# Side-chain swaps in a minibinder for a Vibrio PilZ domain protein

The target is a PilZ domain-containing protein from Vibrio.

Target sequence: MANRKFQLLMSEFAQLTNGKSINLNADQSLACHYSGMDCYVEDGARIGLHGQILVIVPIVKKLAARQQVRLNSSFDLTRDGYVAEVKSYGCCFVRHLVAPEHPQVLLKFLSETVSVVNKLKSEITKNVAS

Starting binder sequence: MTWEEVKEQVEQFKKFFGLFLAFHGKPIKEGTLTPEELRFIKLLLEALINRYEILQRKLKKVDAPPEEKAKVKKILNEWEALLKEVEKQLQ

Predicted structure:
């Protein structure tokens, strides 16, 4: 049975953020623009995180493996999220949460996620010259 | 340091582990990774196991509930098993 709770939440969230579905039938993702960043929201069931929502925010197009390990090992920076290569989006910061009933909860979660991505971008820039 | 402070770290690591498995678990089990990808995952697993061992010691210090200590130990065992599998595929 299709995840109707996820579909309803995405519809409500899209209205709240003026977001648009991109390849919804294929990837079931919502693309939106928040705080100057492209952001994607997906049903976690596709990767085995049932009842979860993925929030995916691109950091850079490509990041060296050594830097990905460094960032993922820096618990103070990433906390509960993961830095990963995500096909079509590049190197992204990914978080997840239990699908909330209200889209405002998801918006707050996205806002927090974008805040971390800004810090990650700064950390990556500081290490480019070394 | 209090159990509540350590509990937050445990929850954050659980969410991180779930994402790690979501991205890498199936490729590791299916053996579809290149040697370069396996070396990356090995380095990451080694660093994460070290962080989890530190977290496990914190749980003992704050006299955490036995069920929470068991959950962390189970996750650590799963990571160690993944590391062994990755090492096997690299030989």

Every structure and ranking here is a computed view of the interface, and none is a laboratory measurement.

## 1. Leu19Ala

This variant ranks far worse than the starting design, which serves as the reference. Leu19, in the binder's first helix, lies against the target's Gly81, Tyr82, Val94 and His96. With alanine there, no reliable binding arrangement emerges. A methyl group is probably too small to fill the space that leucine occupies.

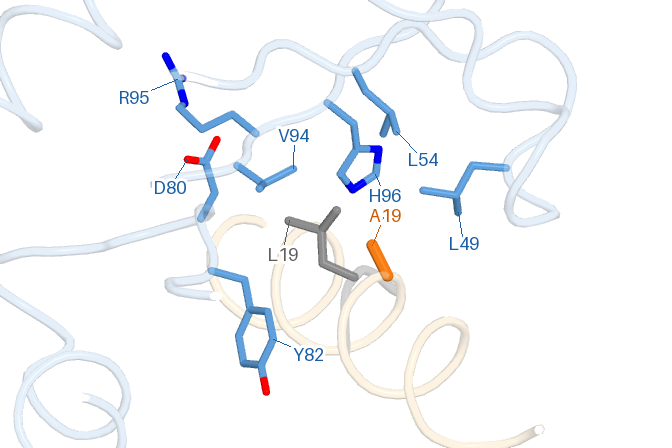
Leu19Ala overlaid on the reference pose near target Tyr82, Val94 and His96, with the old side chain gray, the new one orange and target residues blue. Only one of the repeated predictions is pictured each time, with dashes for its possible hydrogen bonds; the text follows the consensus of the predictions, so the two can differ.

## 2. Phe23Asp

Aspartate also ranks far worse. One helical turn beyond Leu19, the binder's Phe23 covers Tyr82, Ala84, Val86 and Val94 on the target's strands. The swap leaves the binder's placement uncertain, plausibly because a short, charged group is a poor match for this largely nonpolar surface.

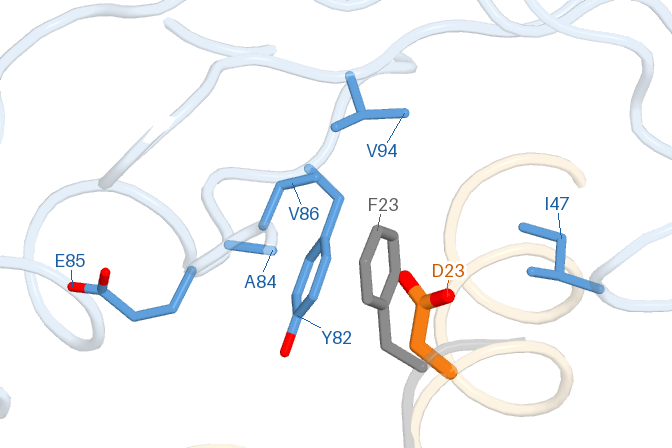
Phe23Asp overlaid on the reference pose, with target Tyr82, Ala84, Val86 and Val94.

## 3. Glu8Arg/Leu19Asn

The pair ranks far below the reference, and no dependable complex is predicted. The binder's Glu8 has no lasting contact with the target, so suspicion falls on position 19, although the swaps are not separated. Asparagine is near leucine in size, but its amide needs hydrogen-bond partners that target Val94 cannot supply through its side chain.

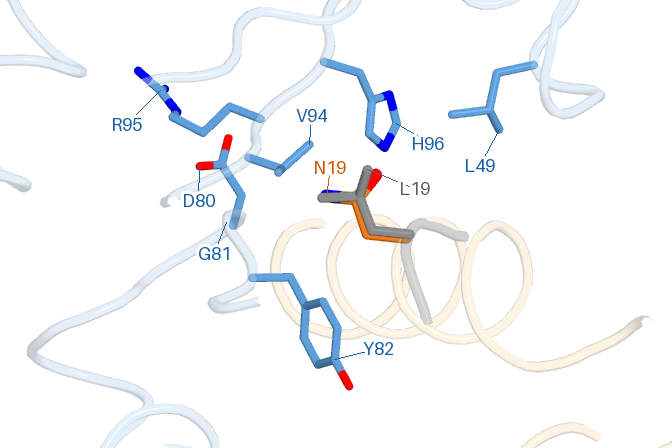
Leu19Asn among target Gly81, Tyr82, Val94 and His96.

## 4. Phe23Glu/Leu43Phe

Together these swaps rank far worse, with no settled docking geometry. Leu43, in the binder's second helix, only grazes target Val69 in the reference. Glutamate at 23 brings the same charge as aspartate to the nonpolar patch and is the likelier cause, though the added bulk at 43 may contribute.

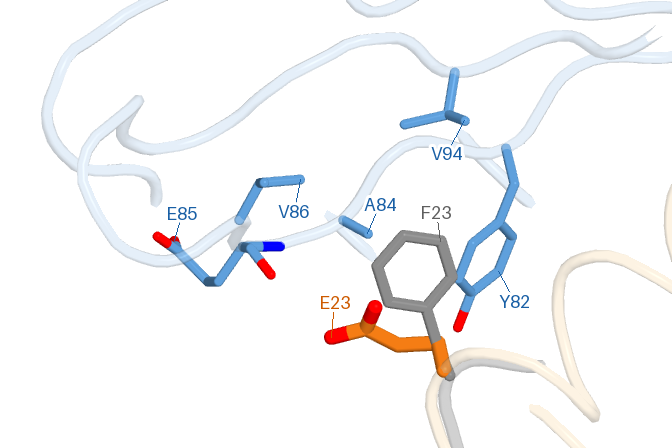
Phe23Glu overlaid on the reference pose, with target Tyr82, Ala84, Val86 and Val94.

## 5. Phe23His

Histidine ranks far worse too. Its ring still meets target Tyr82, Ala84 and Val94 but no longer reaches Val86, and the binder's Ala22 loses target Leu49. A flat ring alone seems insufficient. Taken with the acidic swaps, this suggests that the site favors phenylalanine's large, nonpolar face.

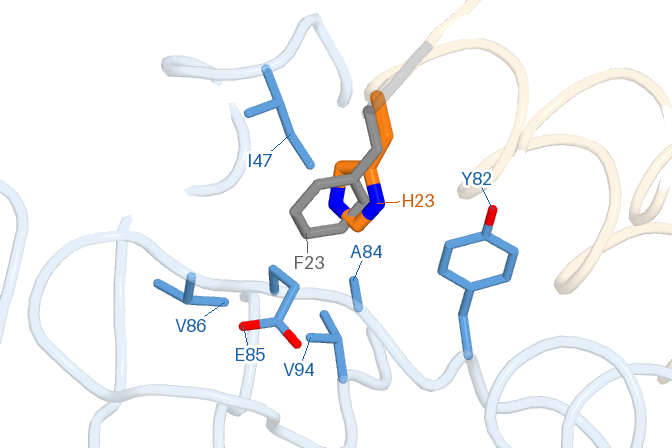
Phe23His beside target Tyr82, Ala84, Val86 and Val94.

## 6. Leu19Lys/Leu43Ile

This combination ranks far worse and cannot be placed on the target with confidence. Isoleucine is a mild change at the marginal position 43, whereas lysine puts a charge where the binder's Leu19 meets target Tyr82 and Val94. The cost of stripping water from that charge is a plausible explanation, though lysine is not tested alone.

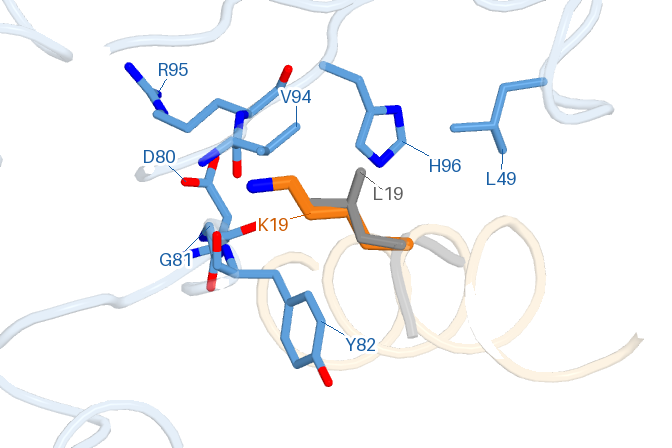
Leu19Lys overlaid on the reference pose, with target Asp80, Tyr82, Val94 and His96.

## 7. Phe13Tyr

The ranking is essentially unchanged, and the swap is not kept. Either ring at binder position 13 rests against target Phe75, and the binder's Tyr52 now touches that residue too. The extra hydroxyl appears to be tolerated without adding anything useful.

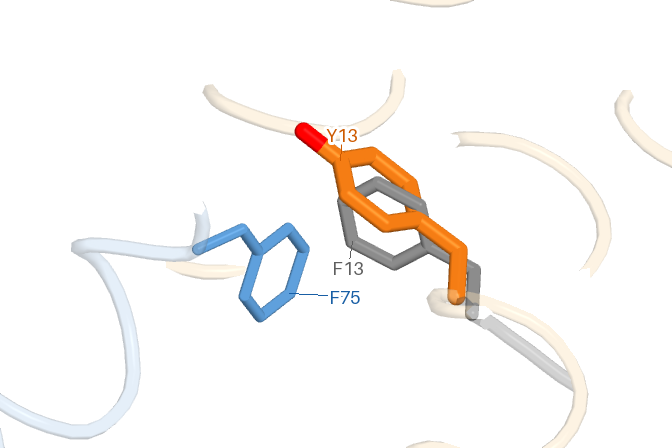
Phe13Tyr next to target Phe75.

## 8. Phe20Thr/Leu43Tyr

The variant ranks far worse, and its position on the target is unresolved. Threonine removes the binder ring that leans on target Tyr82, and its branched side chain is less suited to a helix. Tyrosine meanwhile adds bulk near target Val69. Either swap could be responsible, or both.

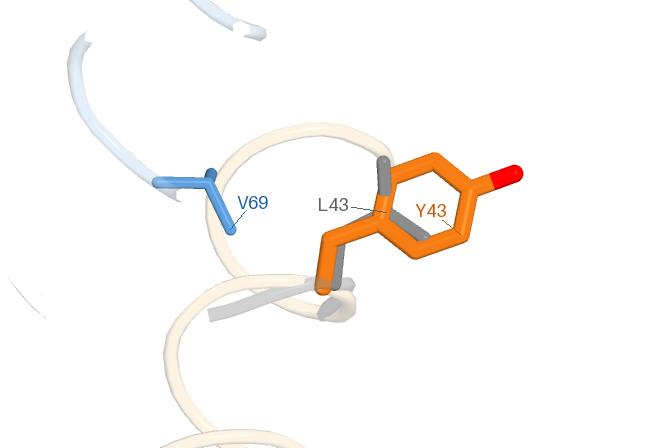
Leu43Tyr overlaid on the reference pose near target Val69.

## 9. Lys15Ile

Isoleucine ranks worse. The binder's Lys15 forms a salt bridge with target Asp80 and a hydrogen bond to the backbone of His96. Isoleucine still touches both residues, and the hydrogen bond from the binder's own backbone to His96 survives. The interactions of the lysine amino group disappear, however, which probably accounts for the drop.

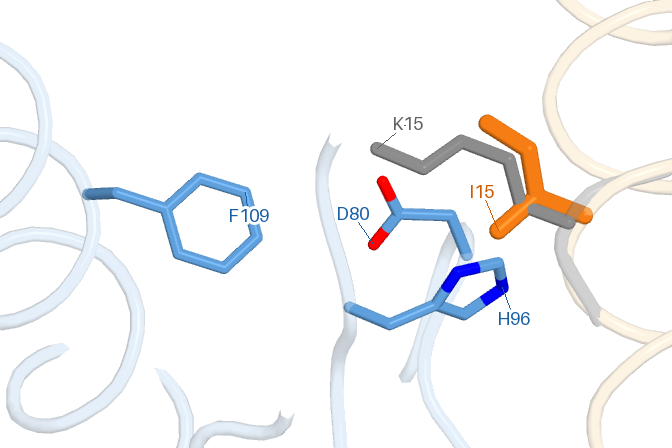
Lys15Ile with target Asp80, His96 and Phe109.

## 10. Leu43Ala

This variant ranks level with the reference and is set aside. Like leucine, alanine merely brushes target Val69. Binder position 43 thus seems to contribute little. That supports blaming the accompanying swaps in variants 4, 6 and 8, without showing that a large ring fits here.

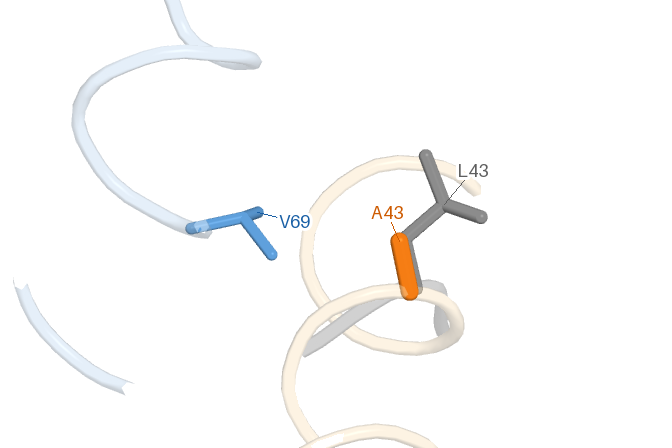
Leu43Ala near target Val69.

## 11. Phe13Gly/Phe16Leu

The double swap ranks worse. Glycine all but gives up target Phe75 and may loosen the binder's first helix. Leucine at 16 keeps target Gly81 and Tyr82 but trades Asn72 for Asp80.

The changes spread along the binder. Leu19 loses target Gly81, and Phe20 and Phe23 lose Tyr82, while Phe23 picks up Ile47 and Leu54 and Phe40 reaches Ala84. The interface appears to shift, and the cost cannot be assigned to either swap.

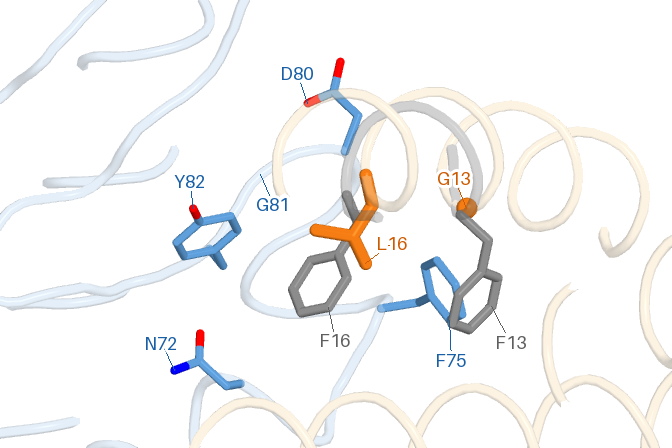
Phe13Gly/Phe16Leu with target Asn72, Phe75, Asp80, Gly81 and Tyr82.

## 12. Phe16Val/Phe40Trp

These swaps rank about the same as the reference and are not adopted. Valine at 16 makes the same trade of target Asn72 for Asp80 as leucine. In the binder's second helix, Phe40 sits against target Ala65, Gln68 and Val69, whereas tryptophan only skims Gln68, Ala84 and Glu85.

Elsewhere, binder Leu19 loses target Gly81, and Phe23 exchanges Tyr82 and Ala84 for Ile47. Binder Leu43 and Ala47 close onto target Val69, which may offset those losses. A ring at 16 appears dispensable, at least in this combination.

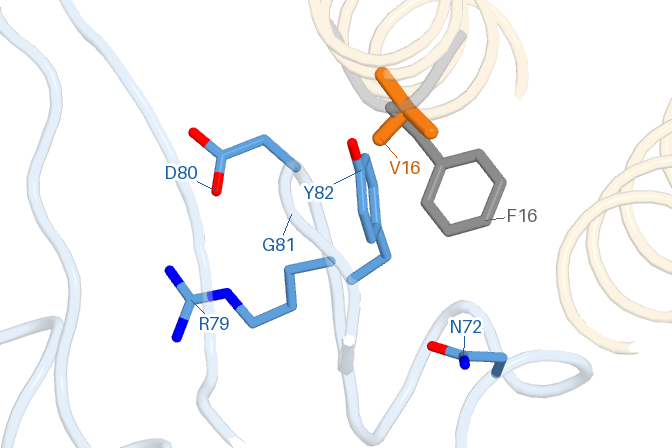
Phe16Val with target Asn72, Asp80, Gly81 and Tyr82.

## 13. Gly18Leu/Arg51Glu

This variant ranks better and becomes the reference, carrying both swaps forward. The binder's Gly18 has only a glancing contact with target Leu49, while leucine lies against His96 and is generally more favorable in a helix. At 51, glutamate keeps arginine's contact with target Phe75 and adds Ser73. The gain could come from added packing, a steadier helix or the reversed charge, and neither swap is isolated.

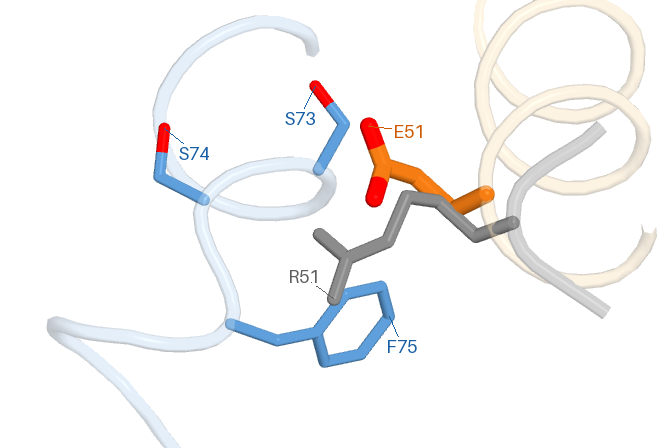
Arg51Glu beside target Ser73, Ser74 and Phe75.

## 14. Leu44Ala

Alanine ranks far worse than the new reference. The binder's Leu44 spans target Val69, in a helix, and Tyr82, in a strand. Alanine loses Tyr82 and scarcely reaches Val69, probably leaving a gap. The same truncation is neutral at neighboring position 43, which illustrates how much one step around a helix can change a side chain's role.

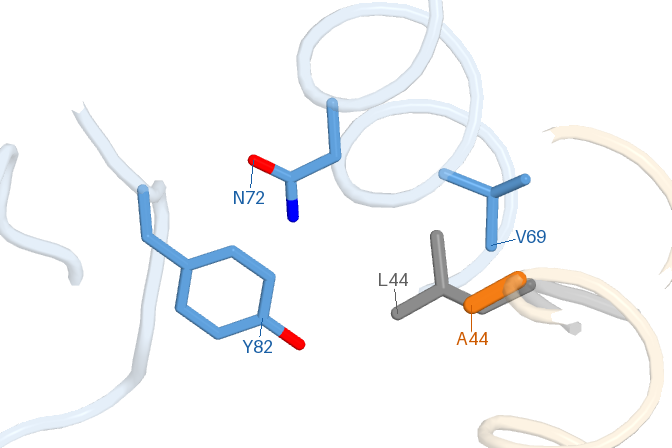
Leu44Ala with target Val69, Asn72 and Tyr82.

## 15. Leu48Ile

The swap ranks better and is carried into the reference. Leucine at 48, in the binder's second helix, rests on target Phe75, whereas isoleucine only lightly touches Asn72. These contacts do not explain the gain. The different branching may alter packing within the binder, but that is conjecture.

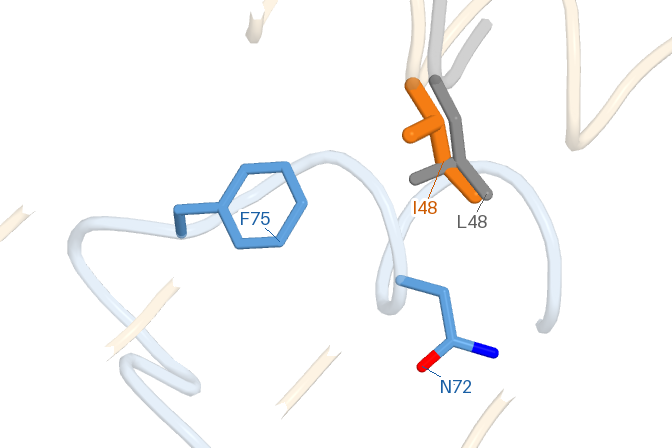
Leu48Ile near target Asn72 and Phe75.

## 16. Gln12Gly

Glycine leaves the ranking about where it is, so glutamine stays. The binder's Gln12 lies along the target loop at Arg79 and Asp80, and glycine keeps only faint contact there. The glutamine side chain apparently adds little, even though it touches the target.

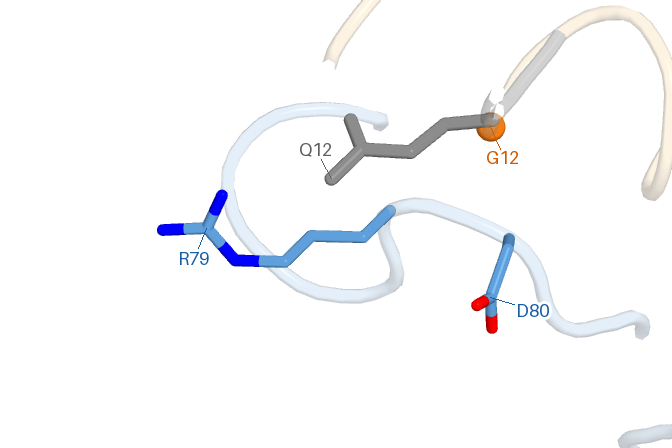
Gln12Gly near target Arg79 and Asp80.

## The final design and what the target favors

The best design is variant 15, which carries Gly18Leu/Leu48Ile/Arg51Glu. It ranks far better than the start, and its interface is predicted with confidence.

Final binder sequence: MTWEEVKEQVEQFKKFFLLFLAFHGKPIKEGTLTPEELRFIKLLLEAIINEYEILQRKLKKVDAPPEEKAKVKKILNEWEALLKEVEKQLQ

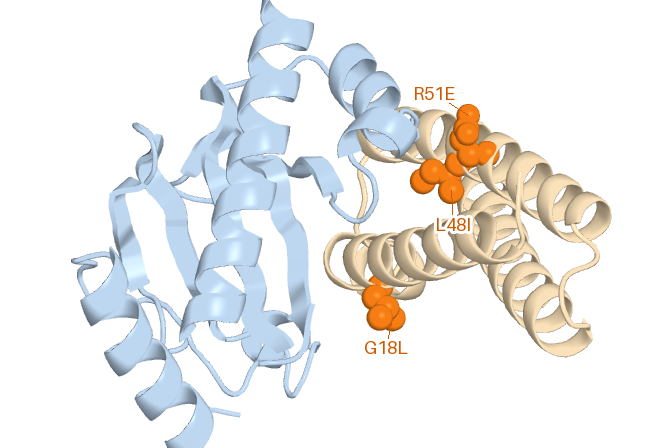
The final complex, with the target pale blue, the binder pale orange and the side chains that differ from the start as orange spheres.

The predictions favor a nonpolar core around target Tyr82. On the binder, this means leucine at 19 against Val94 and His96, phenylalanine at 23 over Ala84, Val86 and Val94, and leucine at 44 reaching Val69. Beside that core, they favor lysine at 15, whose amino group engages target Asp80 and the His96 backbone.

Binder Phe20 and His24 also meet target Tyr82, the latter through a hydrogen bond, but neither is tested alone. Leu18 on target His96 and Glu51 on Phe75 are favored as a pair, and isoleucine is preferred at 48 for unclear reasons. There is more latitude at 12 and 43, at 13 if a ring remains, and at 16 and 40 in one joint swap.

The changes to avoid, by these predictions, are shrinking binder Leu19 or Leu44, putting polar or charged groups at 19 or 23, and losing the amino group at 15.